# Comparing nanobody variants against ribosomal protein bL21

The surface covered by this nanobody lay mostly on β-strands of the large ribosomal subunit protein bL21 from *Leptospira interrogans* serogroup Icterohaemorrhagiae serovar Lai. It combined aliphatic and aromatic side chains with polar and positively charged ones.

Target sequence: MYAIISVGNRQYKVTQDQEFLTEKTGKNAGESFDAKVLLFAESNNKVHIGQPELKTARVSLKVLEDVKGDKIHGYVYKRRKNYQKAWGHRQQLQKVKVVSLSAV

Starting nanobody sequence: QWQLVESGGGLVQAGGSLRLSCTASGFPVRGNHVGWYRQTAGNEREWVALILSDGRPVYADSVKGRFTISRDNAKNTVYLQMNSLKPEDTAVYYCTALVSMPGGRLDTYWGQGTPVTVSS

Predicted starting complex, target first:
Amino acid sequence: MYAIISVGNRQYKVTQDQEFLTEKTGKNAGESFDAKVLLFAESNNKVHIGQPELKTARVSLKVLEDVKGDKIHGYVYKRRKNYQKAWGHRQQLQKVKVVSLSAV
Amino acid sequence: QWQLVESGGGLVQAGGSLRLSCTASGFPVRGNHVGWYRQTAGNEREWVALILSDGRPVYADSVKGRFTISRDNAKNTVYLQMNSLKPEDTAVYYCTALVSMPGGRLDTYWGQGTPVTVSS
Repeated sequence: MYAIISVGNRQYKVTQDQEFLTEKTGKNAGESFDAKVLLFAESNNKVHIGQPELKTARVSLKVLEDVKGDKIHGYVYKRRKNYQKAWGHRQQLQKVKVVSLSAV
Repeated sequence: QWQLVESGGGLVQAGGSLRLSCTASGFPVRGNHVGWYRQTAGNEREWVALILSDGRPVYADSVKGRFTISRDNAKNTVYLQMNSLKPEDTAVYYCTALVSMPGGRLDTYWGQGTPVTVSS
């Protein structure tokens, strides 16, 4: 059993209890929210596909923690003031967990 | 460069047949979700047929029994055989792929579209 969901402008293939990184959701750690569902594959080989969204399926995510994306490091330290200002905006990510999936 | 190229569209009379092709470059069709959407003027794209990453074909109700999707992994190509065509099937047909990336992310690719016109 899996679903294809959209969070932000990205799509993910997810299963029950899976943890993954996504862009900031607008929720704080400990909060849950429903993801936009595009496809839901049941364990009994039934597959549901949205046109484009599958509104009858529900995938609930819980925000676990905020995570900063990677910085560029290395031999650019000589220009660190300008580079850190230009590179000081790390992508703000959140770790989320799939807490429930249901087809209908 | 990752891309999808459709071909096989055209003008056909109602009751006729066409076969669309979609060739992928830069990623395999095997192991990914690959299929077809269509769009009529002024409407949203609607799903037509999809081959899932495990190879199972799935069809929209409006085309079941008339359309067949297939995959040739050696040619890296997905086909849509369209039989018993109706004027309602008139649309631009887009190939799409959902390609698995690390961390459970999927990247979505679209072809440029191939127009199909079914005359009465």

Residues are numbered sequentially along each chain, without an antibody numbering scheme. The binder's CDR3 ran along target residues Arg10 to Lys13, CDR1 met target Tyr2 and Ile4, and CDR2 and framework Trp47 covered the target stretch from Asn45 to Gln51.

All structures and binding effects described here were computed, and none was measured. Each candidate carried mutations in the binder and was compared with the working design, meaning the best sequence up to that point.

## Candidate 1: p.Arg56Ala

Arg56 in CDR2 rested against target Asn45 and hydrogen-bonded to its backbone and side chain. Replacing it with alanine probably left the binder holding the target less tightly, according to the prediction.

The variant could not be placed reliably on the target. A methyl group has neither the reach nor the hydrogen-bond donors of arginine, which may explain the loss. Arg56 was kept.

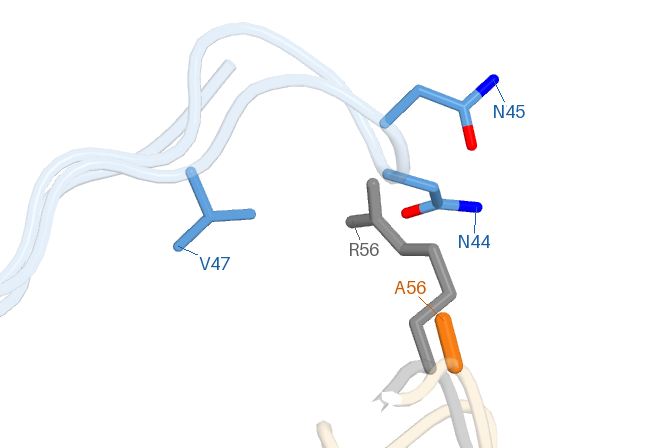
Close-up of p.Arg56Ala, with the old side chain in gray, the new one in orange, and target Asn44, Asn45 and Val47 in blue. Here and below, any dashes link polar atoms that lie close in one sampled model; the text follows the consensus of the predictions, so the two can differ.

## Candidate 2: p.Val58Glu and p.Gly103Asn

Val58 in CDR2 sat against target Val47, while Gly103 in CDR3 grazed target Tyr12 and Phe20. After these mutations, the predicted affinity was lower.

No dependable binding geometry emerged. A carboxylate beside a nonpolar valine could be costly, as could the loss of glycine's backbone freedom, but the effects were not separated. Neither mutation was retained.

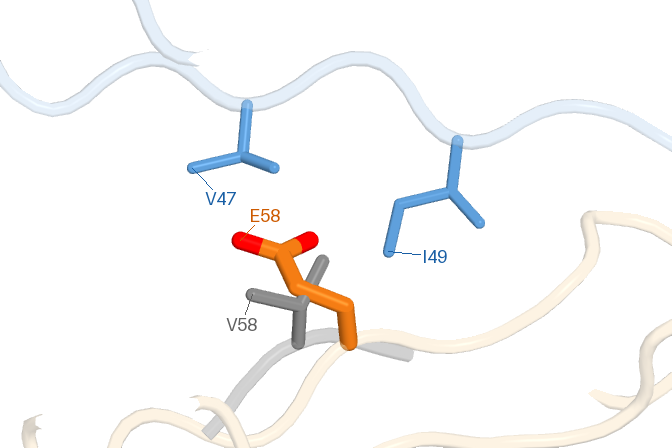
Close-up of p.Val58Glu with target Val47 and Ile49.

## Candidate 3: p.Leu50Tyr

Leu50 in CDR2 made a nonpolar contact with target Ile49. When binding was assessed, the tyrosine variant was predicted to bind about as strongly as the working design.

Tyr50 still met Ile49, and binder Leu98 settled against target Ile4. The aromatic ring apparently did much the same job as leucine, and the working design stayed unchanged.

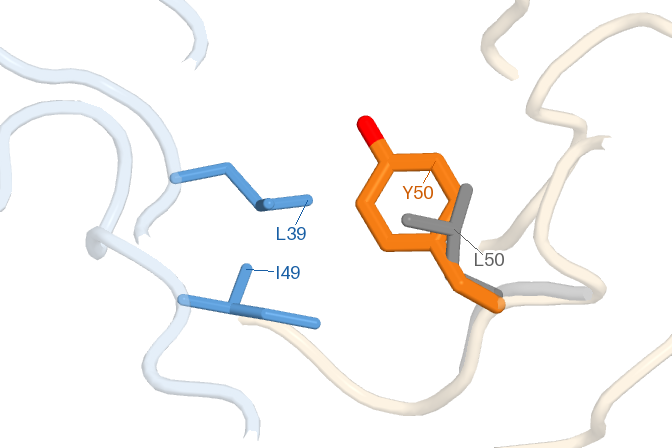
Close-up of p.Leu50Tyr with target Leu39 and Ile49.

## Candidate 4: p.Arg56Ser and p.Val58Ser

These CDR2 mutations replaced the arginine bonded to target Asn45 and the valine touching target Val47. In terms of predicted binding, the pair was a large step backward.

The new contacts could not be established. Serine is short and polar, so it plausibly supplied neither the reach of arginine nor the nonpolar surface of valine. Both mutations were dropped.

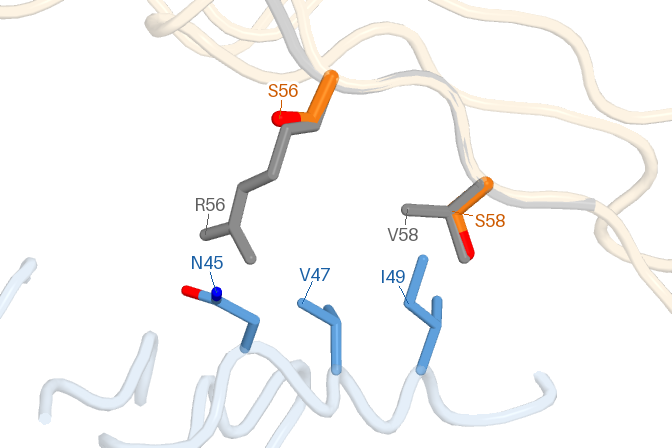
Close-up of p.Arg56Ser and p.Val58Ser, laid onto the earlier design's pose, with target Asn45, Val47 and Ile49.

## Candidate 5: p.Leu50Thr

Here the CDR2 leucine lying against target Ile49 became threonine. The mutation was expected to leave the binder attached less tightly.

The position of this variant on the target was uncertain. Since tyrosine had been tolerated, the site seemed to need a sizeable, largely nonpolar side chain, and threonine may have been too short or too polar. Leu50 remained.

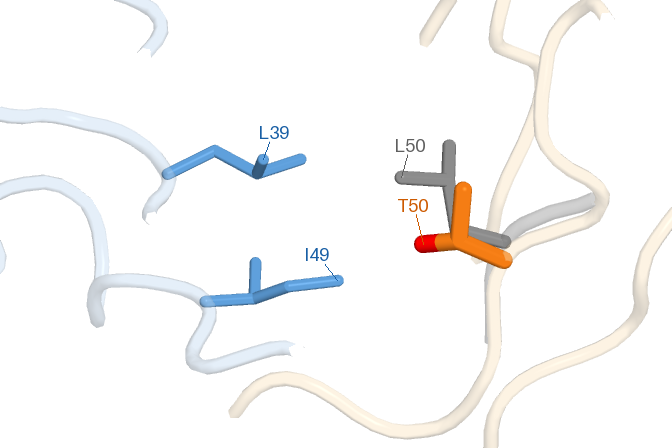
Close-up of p.Leu50Thr with target Leu39 and Ile49.

## Candidate 6: p.Arg105Gly

Arg105 in CDR3 leaned on target Tyr12, close to the like charge of target Arg10. After the change to glycine, the computed affinity was lower.

The modelled complex was too uncertain to interpret. Any relief from charge repulsion may have been outweighed by lost contact with the tyrosine and a more flexible loop. Arg105 was kept.

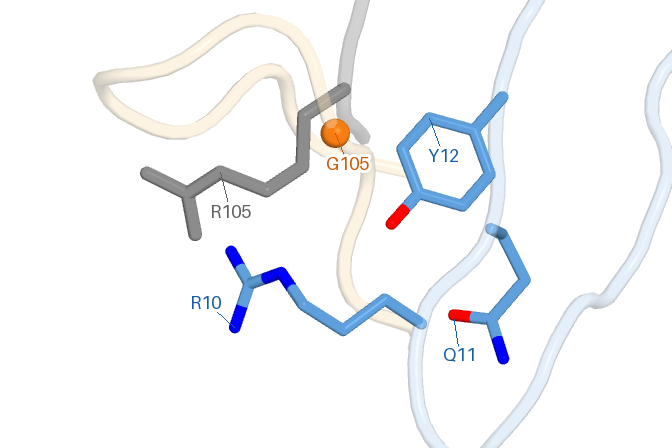
Close-up of p.Arg105Gly with target Arg10, Gln11 and Tyr12.

## Candidate 7: p.Leu106Lys

Leu106 in CDR3 nestled among target Ile4, Gln11, Tyr12 and Lys13, and its backbone hydrogen-bonded to that of Gln11. On assessment, the lysine variant was predicted to bind far less strongly than the working design.

No trustworthy bound arrangement was obtained. Lysine would presumably have brought a positive charge into a snug site beside target Lys13, where uncharged leucine fitted well. The mutation was set aside.

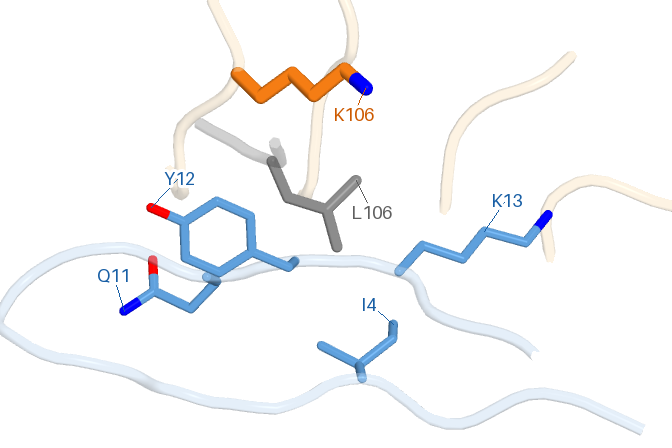
Close-up of p.Leu106Lys, laid onto the earlier design's pose, with target Ile4, Gln11, Tyr12 and Lys13.

## Candidate 8: p.Val58Tyr and p.Leu106Ile

Val58 in CDR2 touched target Val47, and Leu106 in CDR3 spanned target Ile4 and Gln11 to Lys13. For predicted binding, mutating both was neither a clear gain nor a clear loss.

Tyr58 contacted target Val47 and Ile49 and hydrogen-bonded to the Asn45 backbone. Ile106 kept the backbone bond and the contacts along Gln11 to Lys13 but lost Ile4, while binder His33 no longer rested on target Tyr2 and Ile4. Gains in one region may have offset losses in the other. Neither mutation was carried forward.

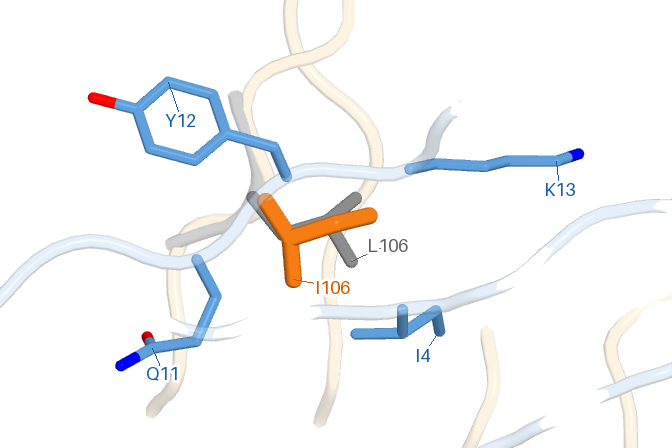
Close-up of p.Leu106Ile with target Ile4, Gln11, Tyr12 and Lys13.

## Candidate 9: p.Gly104Glu

Gly104 in CDR3 formed a backbone-to-backbone hydrogen bond with target Lys13. In the prediction, glutamate probably left the binder holding on about as tightly.

Glu104 preserved that bond, hydrogen-bonded to target Gln18 and lay against Gln18 and Phe20. The cost of drawing a carboxylate partly out of water may have cancelled these additions. The working design did not change.

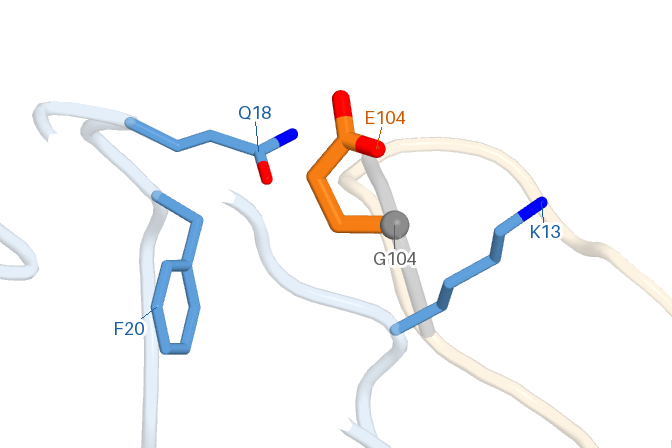
Close-up of p.Gly104Glu with target Lys13, Gln18 and Phe20.

## Candidate 10: p.His33Phe and p.Leu98Met

His33 in CDR1 contacted target Tyr2 and Ile4 and hydrogen-bonded to Tyr2, whereas Leu98 in CDR3 only brushed Ile4. After both mutations, the predicted affinity was much higher.

Phe33 gave up the hydrogen bond but pressed against target Tyr2, Ile4 and Lys13, and Met98 made fuller contact with Ile4. Better nonpolar packing around Ile4 was a likely reason, although neither mutation could be credited alone. Both entered the working design.

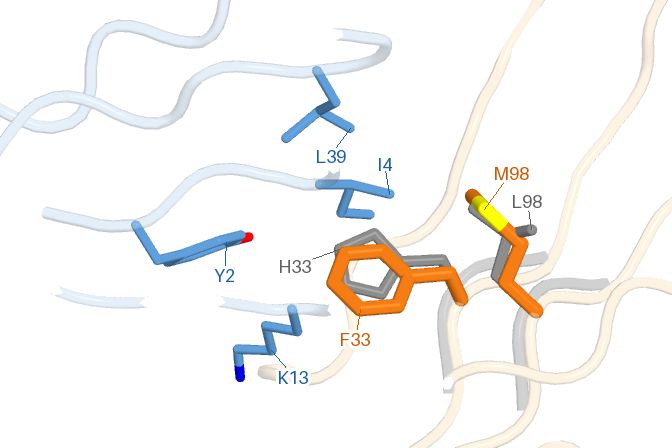
Close-up of p.His33Phe and p.Leu98Met with target Tyr2, Ile4, Lys13 and Leu39.

## Candidate 11: p.Ser53Asp

Ser53 in CDR2 made only glancing contact with target Lys13. When its binding was computed, the aspartate variant bound more strongly than the working design.

Asp53 formed a salt bridge with Lys13. This charge pairing apparently outweighed the loss of the hydrogen bond from binder Arg56 to the side chain of target Asn45. Asp53 joined Phe33 and Met98 in the working design.

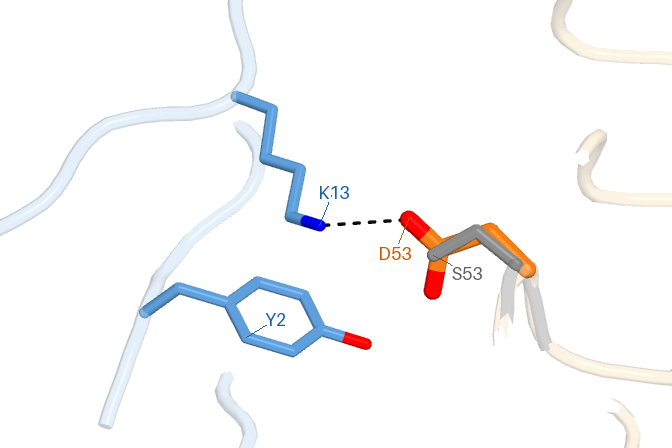
Close-up of p.Ser53Asp with target Tyr2 and Lys13.

## Candidate 12: p.Asp53Lys

This mutation reversed the charge of the CDR2 aspartate paired with target Lys13. In terms of modelled binding, it was a major step backward.

Lys53 scarcely reached Lys13, and the salt bridge was gone. The order of aspartate above serine and lysine suggested that the target lysine favored an opposite charge here and might repel a like one. Asp53 stayed.

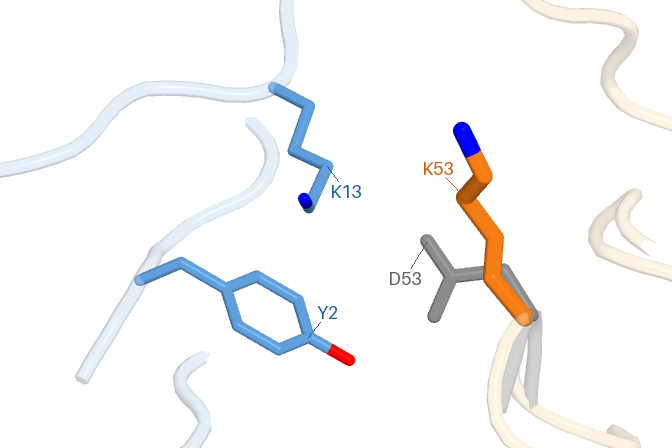
Close-up of p.Asp53Lys with target Tyr2 and Lys13.

## Candidate 13: p.Gly104Ser

The CDR3 glycine whose backbone bonded to that of target Lys13 became serine. This was expected to leave the binder gripping the target more tightly.

Ser104 retained the backbone bond and added a hydrogen bond to target Gln18, while framework Glu44 came against target Pro52. Glutamate at position 104 had also reached Gln18, so serine's advantage may have been doing so with a small, neutral side chain. Ser104 was added to the working design.

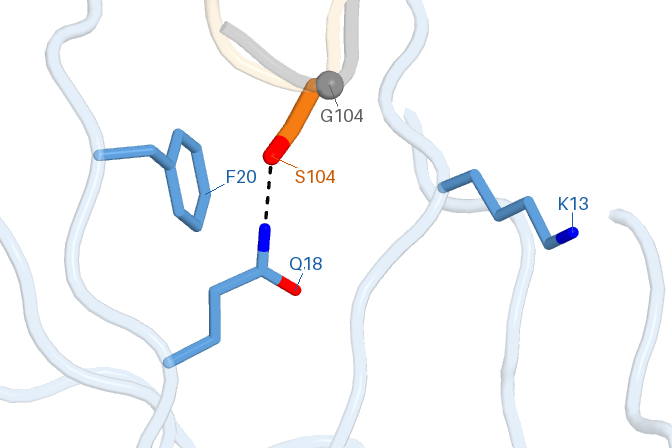
Close-up of p.Gly104Ser with target Lys13, Gln18 and Phe20.

## Candidate 14: p.Phe33His and p.Leu106Trp

Phe33 in CDR1 covered target Tyr2, Ile4 and Lys13, and Leu106 in CDR3 met Ile4 and Gln11 to Lys13. After these mutations, the computed affinity was much lower.

His33 merely skimmed target Tyr2, Ile4 and Leu39. Trp106 lost target Tyr12 but kept leucine's other contacts, and binder Tyr37 replaced Glu44 against target Pro52. Looser packing at position 33 and the bulk of tryptophan could both have contributed. Neither mutation was kept.

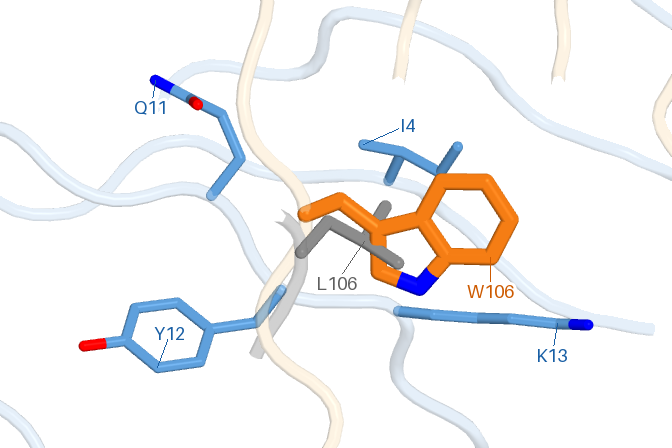
Close-up of p.Leu106Trp with target Ile4, Gln11, Tyr12 and Lys13.

## Candidate 15: p.Leu52Tyr and p.Arg56Gln

In CDR2, Leu52 rested on target Val47, and Arg56 lay against target Asn45 and bonded to its backbone. The double variant was predicted to bind far less strongly than the working design.

Its contacts remained unresolved. Tyrosine may have crowded Val47, and the shorter glutamine may have missed Asn45, but their individual costs were unknown. Leu52 and Arg56 were retained.

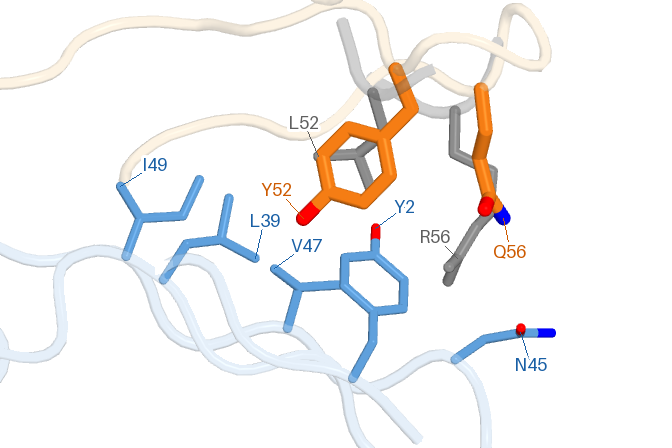
Close-up of p.Leu52Tyr and p.Arg56Gln with target Tyr2, Leu39, Asn45, Val47 and Ile49.

## Candidate 16: p.Phe33Leu and p.Arg105Glu

Phe33 in CDR1 touched target Tyr2, Ile4 and Lys13, while Arg105 in CDR3 now lay against both Tyr12 and the like-charged Arg10 of the target. For predicted binding, this pair was a step backward.

Glu105 kept those contacts and formed a salt bridge with Arg10, but Leu33 only grazed target Ile4 and Leu39. Binder Met101 gained contact with target Tyr77, while binder Glu44 and Val58 lost target Pro52 and Ile49, respectively. Lost packing may have outweighed the salt bridge, though Glu105 was never assessed alone. Both mutations were dropped.

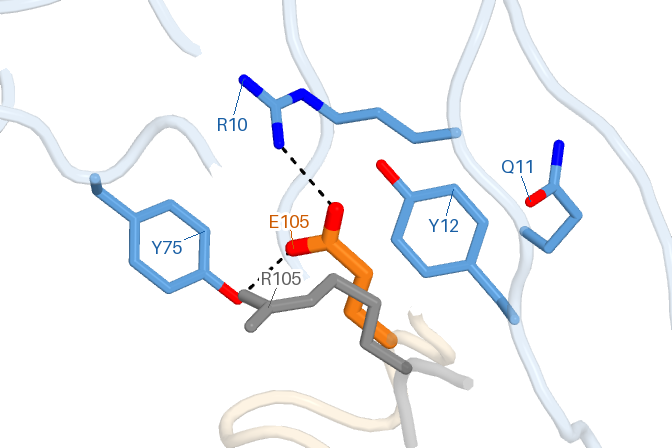
Close-up of p.Arg105Glu with target Arg10, Gln11, Tyr12 and Tyr75.

## The final design and the target's preferences

The highest-ranked design carried p.His33Phe, p.Ser53Asp, p.Leu98Met and p.Gly104Ser, and its predicted binding was far better than that of the starting nanobody.

Final sequence: QWQLVESGGGLVQAGGSLRLSCTASGFPVRGNFVGWYRQTAGNEREWVALILDDGRPVYADSVKGRFTISRDNAKNTVYLQMNSLKPEDTAVYYCTAMVSMPGSRLDTYWGQGTPVTVSS

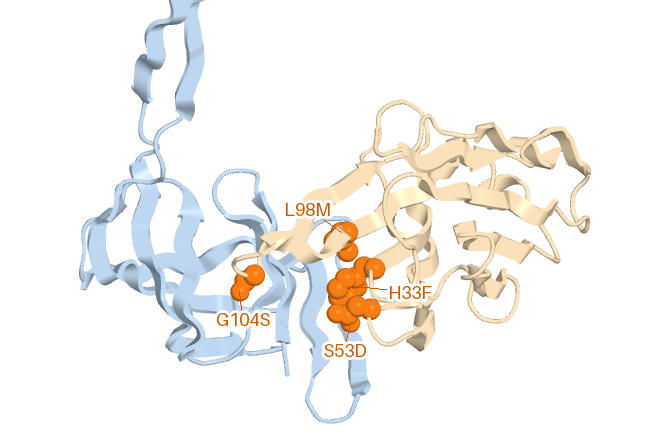
The whole final complex, with the target in pale blue, the binder in pale orange, and side chains that differ from the start as orange spheres.

The predictions favored nonpolar coverage of target Ile4 and its neighbors, provided by binder Phe33 and Met98 together with Leu106. They also favored sizeable nonpolar side chains along target Val47 and Ile49, where binder Trp47, Leu50, Leu52 and Val58 sat. Tyrosine was tolerated at position 50.

Around these patches, the preferred polar residues were an acidic Asp53 facing target Lys13, a small, neutral Ser104 bonding to target Gln18, and a long Arg56 reaching target Asn45. The backbone at binder positions 104 and 106 paired with target Lys13 and Gln11, with binder Arg105 between them covering target Tyr12.

The predictions argued against lysine at 53 or 106, threonine at 50, alanine at 56 and glycine at 105. Combinations that removed Phe33, shortened Arg56 or put serine or glutamate at 58 also fared poorly. Extra contacts alone did not ensure stronger predicted binding, and the favored designs added well-matched polar partners while keeping the nonpolar packing intact.